# Designing a minibinder against a Paenochrobactrum acyl dehydratase

The target is an acyl dehydratase from Paenochrobactrum.

Target sequence: MSIIDDMLNKEVILGSFTFTQENIIEFARQFDPQYFHVDPDAAKDSLFGNLCASGWHSASVWMKLNIKSLEREVGEMLAKGETPPVFGPSPGFTNLVWTRPVFAGDTLTYTRTVTSVRALESKPGWSMITMLCTARDEKNEEILRFENAAMIKLP

Starting minibinder: GRIRFTLKVRLEPLPGGTEEDLKELQRRAKAGRLAAEAHQDYLNEMIEDDDLTVEEAKKILSSGIEAYFNSLRQYAATLNYNLDFELEVVDAN

Folding the sequences together gives this model.
Amino acid sequence: MSIIDDMLNKEVILGSFTFTQENIIEFARQFDPQYFHVDPDAAKDSLFGNLCASGWHSASVWMKLNIKSLEREVGEMLAKGETPPVFGPSPGFTNLVWTRPVFAGDTLTYTRTVTSVRALESKPGWSMITMLCTARDEKNEEILRFENAAMIKLP
Amino acid sequence: GRIRFTLKVRLEPLPGGTEEDLKELQRRAKAGRLAAEAHQDYLNEMIEDDDLTVEEAKKILSSGIEAYFNSLRQYAATLNYNLDFELEVVDAN
């Protein structure tokens, strides 16, 4: 009840990440090796006009920062003698949008906002949560948006 | 309640499209379809367990398939192929 009230509709800033030519290429070579993500010279002739990050790279950074943020929150709760929530599996995401390319030099700031919590009748103590997930550039323009769902066991 | 998707994928060459690149695009399209089938099975298990509604599952499955195939369409264009797909997700009672 109160833990749900503390989570629901509260935007959490997860952190920031700077995309560099080097980290853009490193990710893309492994996970999305389209030429405009791996070859700076060839990318100049692309529809994007320059080397840009894979959309999957920018989305993956959200998860990296979210996990780091949760680890800090769990650590703070344990230090207070509180029982932290346990995260379970995710059914997936919805409404994924990339609104602009991300280029070398861009820094994005990531957020999550829990937008709904639903108790699971067949699994006592477990709930399904939905989160609005965003990344914004230095002008506070939204670059990435999706809704993610996950099961969570609340203390 | 259960859900089922149908997916039709079409690859059309543009000038410069090679046979080797076609084979790669076909491999990726097949991988996407197999992943969608596994996701469908997983979501149906969650529906059976009352963890997820049919409507939520349809939206989630559609979102994953569209994200993959929209990305593949972009990649196909760089290899001189037009990729089109038609997706429908329905209640499979």

All structures here are computed, and every effect on binding is a judgment drawn from a predicted interface, not from an experiment.

## The binder's two helices

What happens when the starting design takes R28->W in helix 1 and S63->L in helix 2?

Result: The modelled interface deteriorates sharply, and the starting design remains the parent. Binder R28 only grazes target P33, while binder S63 rests against target F93 and T94. The variant cannot be placed on the target with confidence, so its contacts are unknown. Leucine may crowd a spot that fits serine, but the tryptophan could also be responsible.

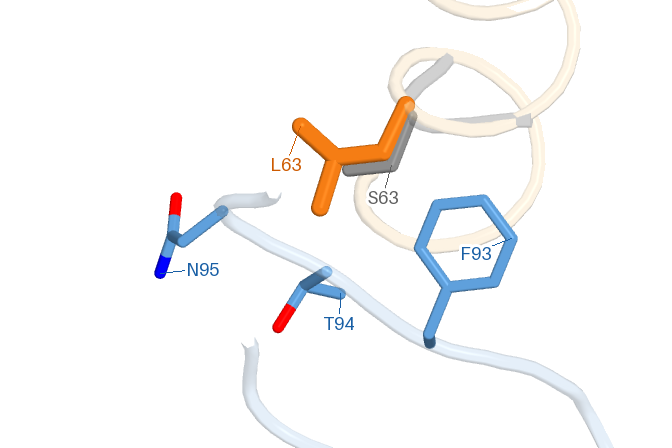
S63->L near target F93, T94 and N95, with the variant overlaid on the parent's pose, the old side chain in gray, the new one in orange and target residues in blue. These views use one predicted model apiece and draw its polar contacts as dashes; a bond that most other predictions lack is treated as absent in the text.

How does the binder respond to D49->N in helix 1 together with I60->Y in helix 2?

Result: The pair is predicted to boost binding greatly, and this variant becomes the parent. Binder I60 lies against target P91, G92 and T94, and tyrosine extends that patch to F93 and A149. A flat ring plausibly suits this surface, where glycine leaves the backbone exposed. Binder N49 keeps the aspartate's backbone hydrogen bond to target S122 but gives up its salt bridge with K123. Elsewhere, binder S71 gains contact with target W56, and binder S63 loses F93. The tyrosine's wider reach is an appealing explanation, though neither change is tested alone.

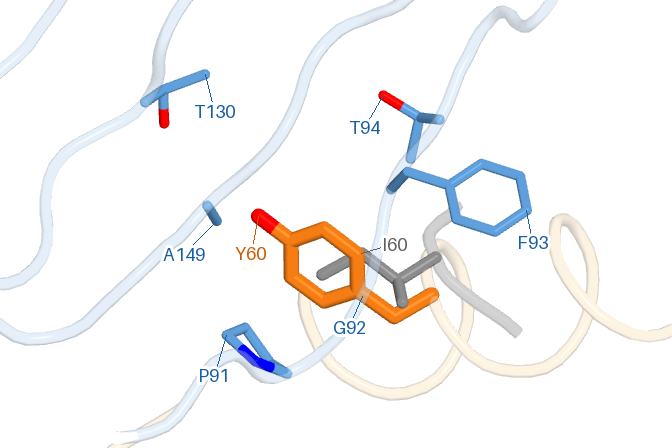
I60->Y with target P91, G92, F93, T94, T130 and A149.

What do two more tyrosines do, R28->Y in helix 1 and G64->Y in helix 2?

Result: Predicted binding falls steeply, so neither is kept. Binder position 28 loses its faint touch on target P33, and Y64 only brushes target F93, as the glycine does. Meanwhile binder M46 leaves target M151, and the backbone hydrogen bonds from binder N49 to target S122 and from binder D51 to target R118 disappear. The added bulk may shift the binder without giving it any new surface to hold.

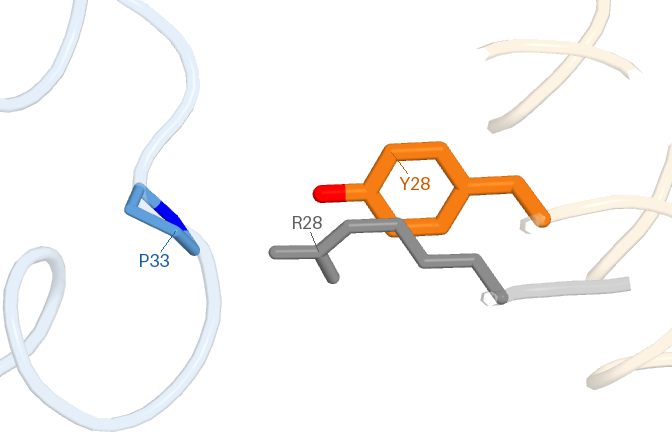
R28->Y beside target P33.

## The connecting loop and positions beyond it

What is the effect of D51->Y, in the loop between the binder's helices?

Result: The modelled interface is about as good as before, and the parent keeps D51. The aspartate packs against target K123 and M151 and forms a salt bridge with K123. Tyrosine retains the packing and the backbone hydrogen bond to target R118, and trades the salt bridge for contact with L120. The nonpolar contact may roughly offset the lost charge pair.

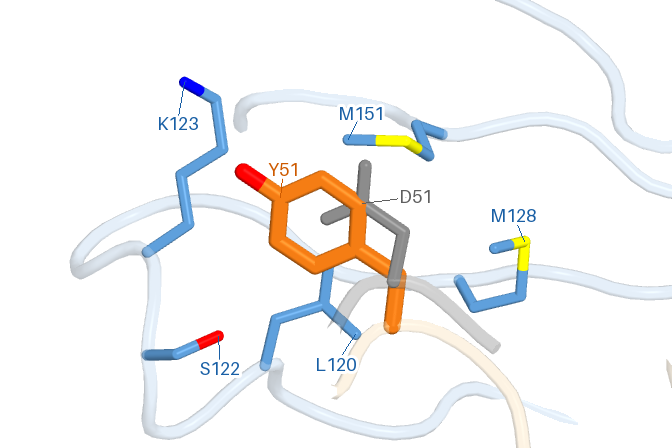
D51->Y among target L120, S122, K123, M128 and M151.

Does it matter if helix 2 gains a negative charge through Q74->E?

Result: Predicted binding hardly moves, and the parent stays as it is. Binder Q74 leans on target F36, whereas glutamate just skims target Q34. The two side chains are nearly the same size and shape, and the F36 contact appears to be dispensable.

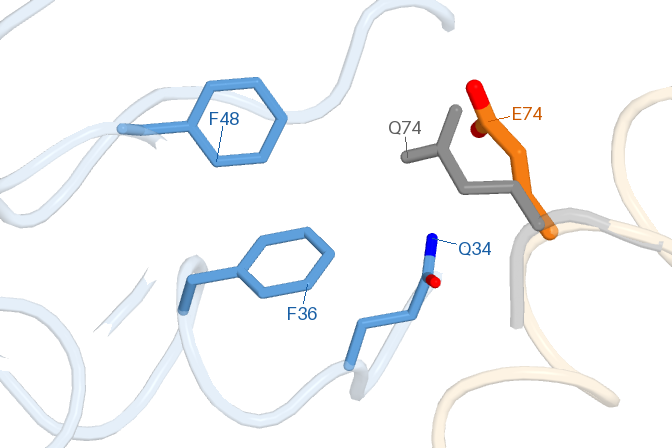
Q74->E near target Q34, F36 and F48.

What follows from D84->P, in a binder loop past helix 2?

Result: The modelled interface improves, and P84 is carried into the new parent. Neither aspartate nor proline makes a lasting contact with the target, and binder Q74 even loses its packing against target F36, so the contacts do not explain the gain. Proline restricts the backbone and might steady the binder's own fold.

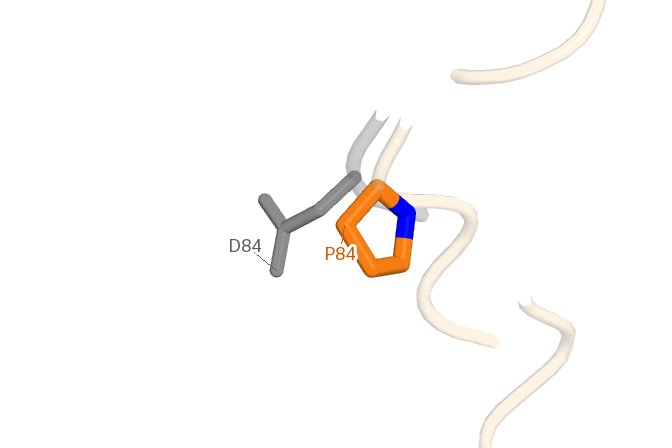
D84->P, with no target residue close enough to be drawn.

## Around target P91 and Q34

How does the design fare with Y42->T in helix 1 and Y60->W in helix 2?

Result: These changes are predicted to diminish binding severely, and both are dropped. Binder Y42 hydrogen-bonds to the backbone of target S90, while the shorter threonine has no stable contact. Tryptophan at 60 covers the same target residues as tyrosine, so its extra size reaches nothing new. Binder T78 also loses target Y35. The cost could come from emptying position 42, from a subtler misfit of the larger ring, or from both.

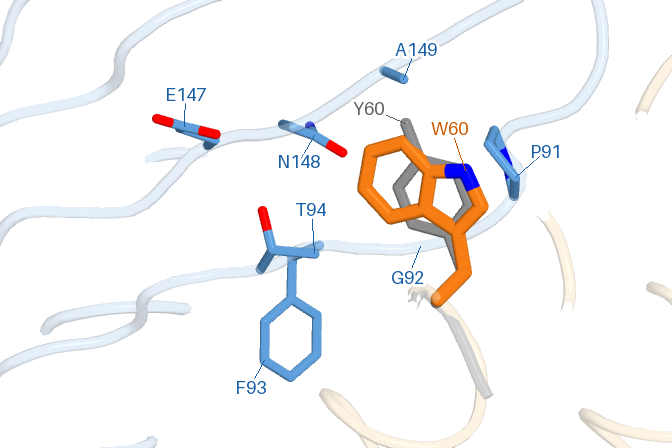
Y60->W with target P91, G92, F93, T94, E147, N148 and A149.

What about H39->W in helix 1, combined with D50->N in the connecting loop?

Result: The modelled interface is far poorer, and the parent is retained. Binder H39 forms a hydrogen bond to the backbone of target P91, and tryptophan replaces it with packing alone. Binder D50 has only glancing contact with target L120 and S122, which asparagine loses. A backbone carbonyl at an interface generally benefits from a polar partner, so the missing bond is a reasonable suspect, although the two changes are not separated.

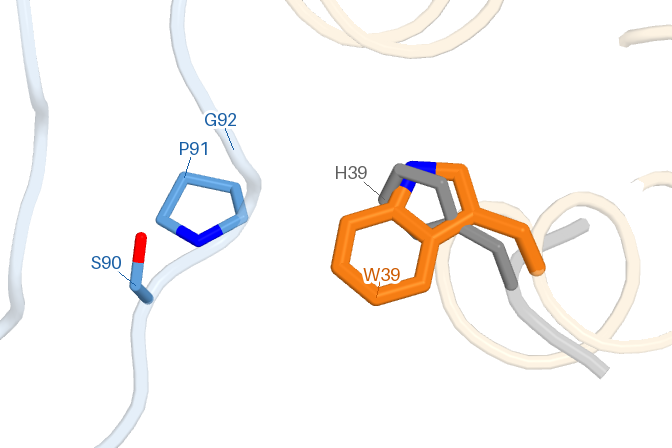
H39->W beside target S90, P91 and G92.

Suppose N49->D restores the original residue in helix 1 while helix 2 takes Y75->N. What then?

Result: The combination diminishes predicted binding and is not adopted. Binder N49 makes backbone hydrogen bonds to target S122 and K123 in this parent. Aspartate keeps the first and has a salt bridge in place of the second. Binder N75 preserves the tyrosine's packing and backbone bond with target Q34 but no longer reaches P33. The recovered salt bridge is not enough to make the pair favorable, perhaps because a ring against P33 matters more.

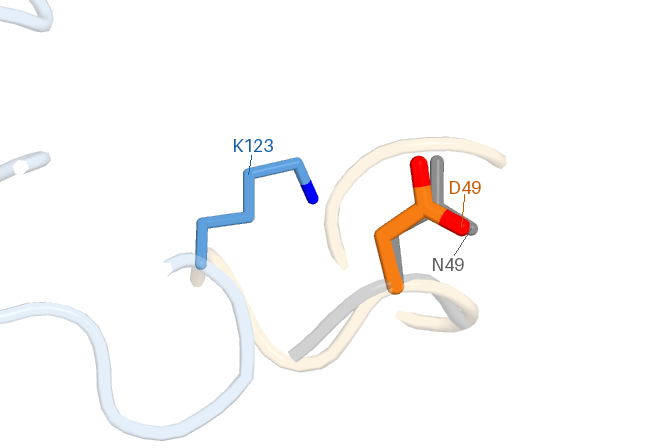
N49->D next to target K123.

What does an aromatic side chain do in helix 2 when the only change is Q74->Y?

Result: A large drop in binding is predicted, so Q74 stays. In this parent, the binder's glutamine lightly touches target Q34, F36 and F48, and tyrosine only grazes Q34. Such faint contacts hardly account for the size of the effect. Since glutamate is tolerated here, the position may prefer a slim polar side chain to a bulky ring.

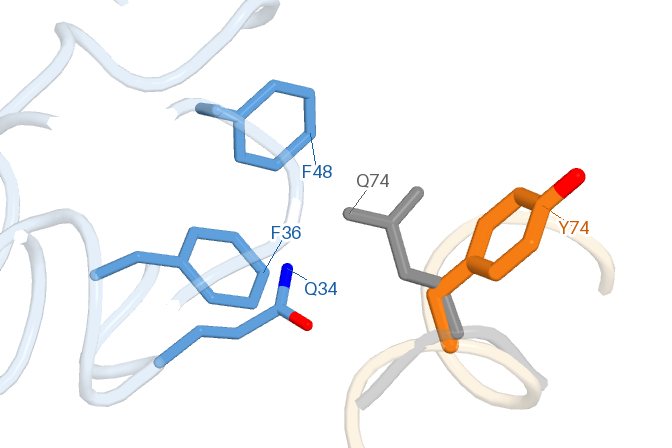
Q74->Y near target Q34, F36 and F48.

How do L52->M in the connecting loop and Q74->L in helix 2 compare with the parent?

Result: The modelled interface deteriorates, and neither change goes forward. Methionine at binder position 52 meets target P91 just as leucine does, and L74 keeps only a light touch on target Q34. The neighbors rearrange: binder L43 and M46 both lose P91 while binder Y42 gains it. Binder N49 exchanges its backbone bond to target S122 for packing, and binder D50 meets target E121. The disturbed cluster around P91 may be the cost, but it cannot be pinned on either change.

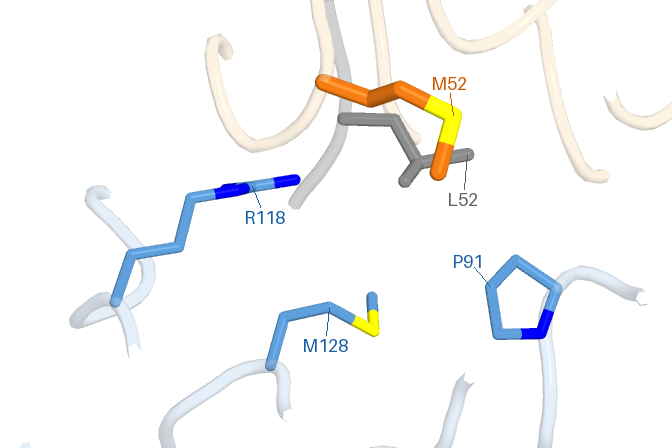
L52->M with target P91, R118 and M128.

What comes of K59->H in helix 2?

Result: This change is predicted to diminish binding, and the parent keeps its lysine. Binder K59 scarcely reaches target T94, whereas histidine packs against it, so closer contact does not explain the outcome. Lysine generally favors a helix more than histidine does, and its charge may also help.

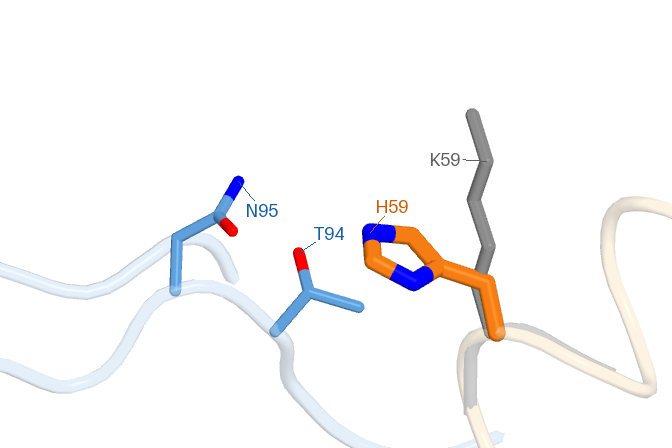
K59->H beside target T94 and N95.

## Helix 1, the connecting loop and helix 2 in combination

What happens when D51->Y returns in the connecting loop, this time with Y42->M in helix 1?

Result: Predicted binding gets a boost, and the variant becomes the parent. Binder M42 gives up the tyrosine's hydrogen bond to the backbone of target S90 and packs against P91. Binder Y51 again swaps the K123 salt bridge for contact with target L120. Nearby, binder M46 gains target P89 and binder L52 gains target M128, enlarging the nonpolar patch.

D51->Y alone is neutral in an earlier parent, which points to the methionine or to cooperation between the changes. The S90 bond is evidently replaceable, and a flexible hydrophobic side chain may fill space that the threonine tried earlier cannot.

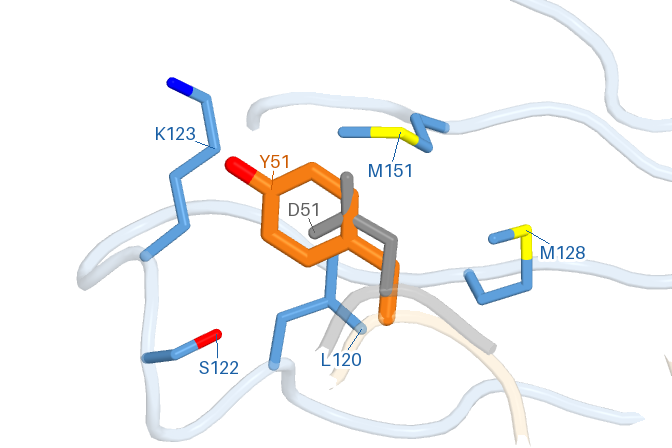
D51->Y among target L120, S122, K123, M128 and M151.

How does the binder take two smaller side chains, L43->A in helix 1 and Y60->L in helix 2?

Result: The modelled interface deteriorates drastically, and the parent stands. Binder L43 sits against target P91, and binder Y60 spans P91 through T94 along with A149. No reliable bound arrangement emerges for the variant, so there are no new contacts to compare. Trimming two side chains that meet the same proline may remove too much support, though their shares are unknown.

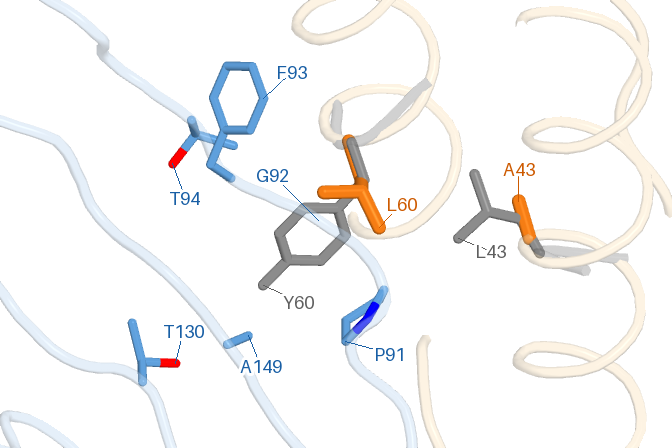
Y60->L and L43->A, with the variant overlaid on the parent's pose, and target P91, G92, F93, T94, T130 and A149.

What do the neighboring changes Q74->K and Y75->W do in helix 2?

Result: Binding is predicted to weaken, and both are set aside. Binder Q74 packs against target Q34 in this parent, and lysine only skims it. Binder W75 keeps the tyrosine's contacts with target P33 and Q34 and adds a backbone hydrogen bond to Q34. That bond does not make up for the cost, which could lie in the lysine's length and charge or in the larger ring.

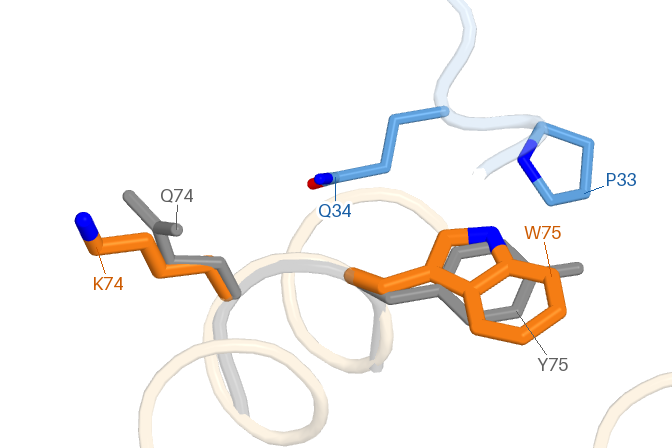
Y75->W and Q74->K beside target P33 and Q34.

## The resulting design

The best design carries Y42->M, D49->N, D51->Y, I60->Y and D84->P. Its modelled interface is confidently placed and far better than that of the starting design.

Final sequence: GRIRFTLKVRLEPLPGGTEEDLKELQRRAKAGRLAAEAHQDMLNEMIENDYLTVEEAKKYLSSGIEAYFNSLRQYAATLNYNLPFELEVVDAN

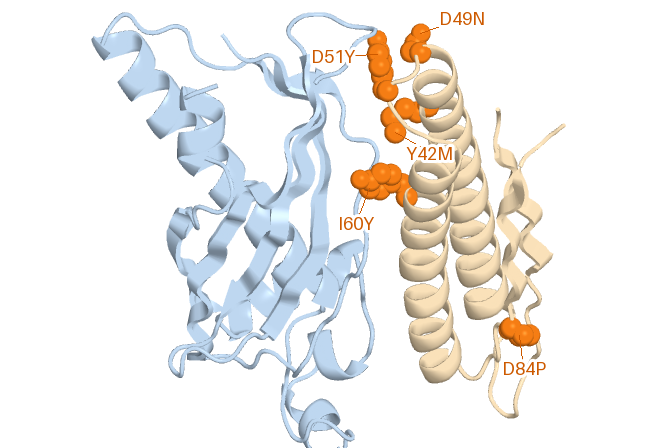
The whole final complex, with the target in pale blue, the binder in pale orange and side chains that differ from the start as orange spheres.

## What this target wants from a binder

The predictions favor a hydrophobic cluster around target P91, supplied by binder M42, L43, M46 and L52, with binder H39 hydrogen-bonding to that proline's backbone. Next to it, they favor tyrosine at binder position 60, lying across target P91 to T94 and reaching A149. Variants with tryptophan or leucine there fare much worse, though each carries a second change.

At the target's R118 to K123 segment, the favored design uses backbone hydrogen bonds from binder N49 and Y51, a salt bridge from binder E56 to R118, and the Y51 ring against L120, K123 and M151. Salt bridges to K123 appear optional.

Along helix 2, the best model has small binder residues S63, A67 and S71 facing target T94, F93 and W56. Binder Y75 covers target P33 and Q34, and binder T78 meets target Y35 and F36. The predictions prefer glutamine or glutamate at binder position 74, lysine over histidine at 59, and proline over aspartate at 84, away from the target.

They argue against an aromatic ring at 74 and, less certainly because the changes come in pairs, against added bulk at 28, 39, 63 and 64 or shortened side chains at 42, 43 and 75.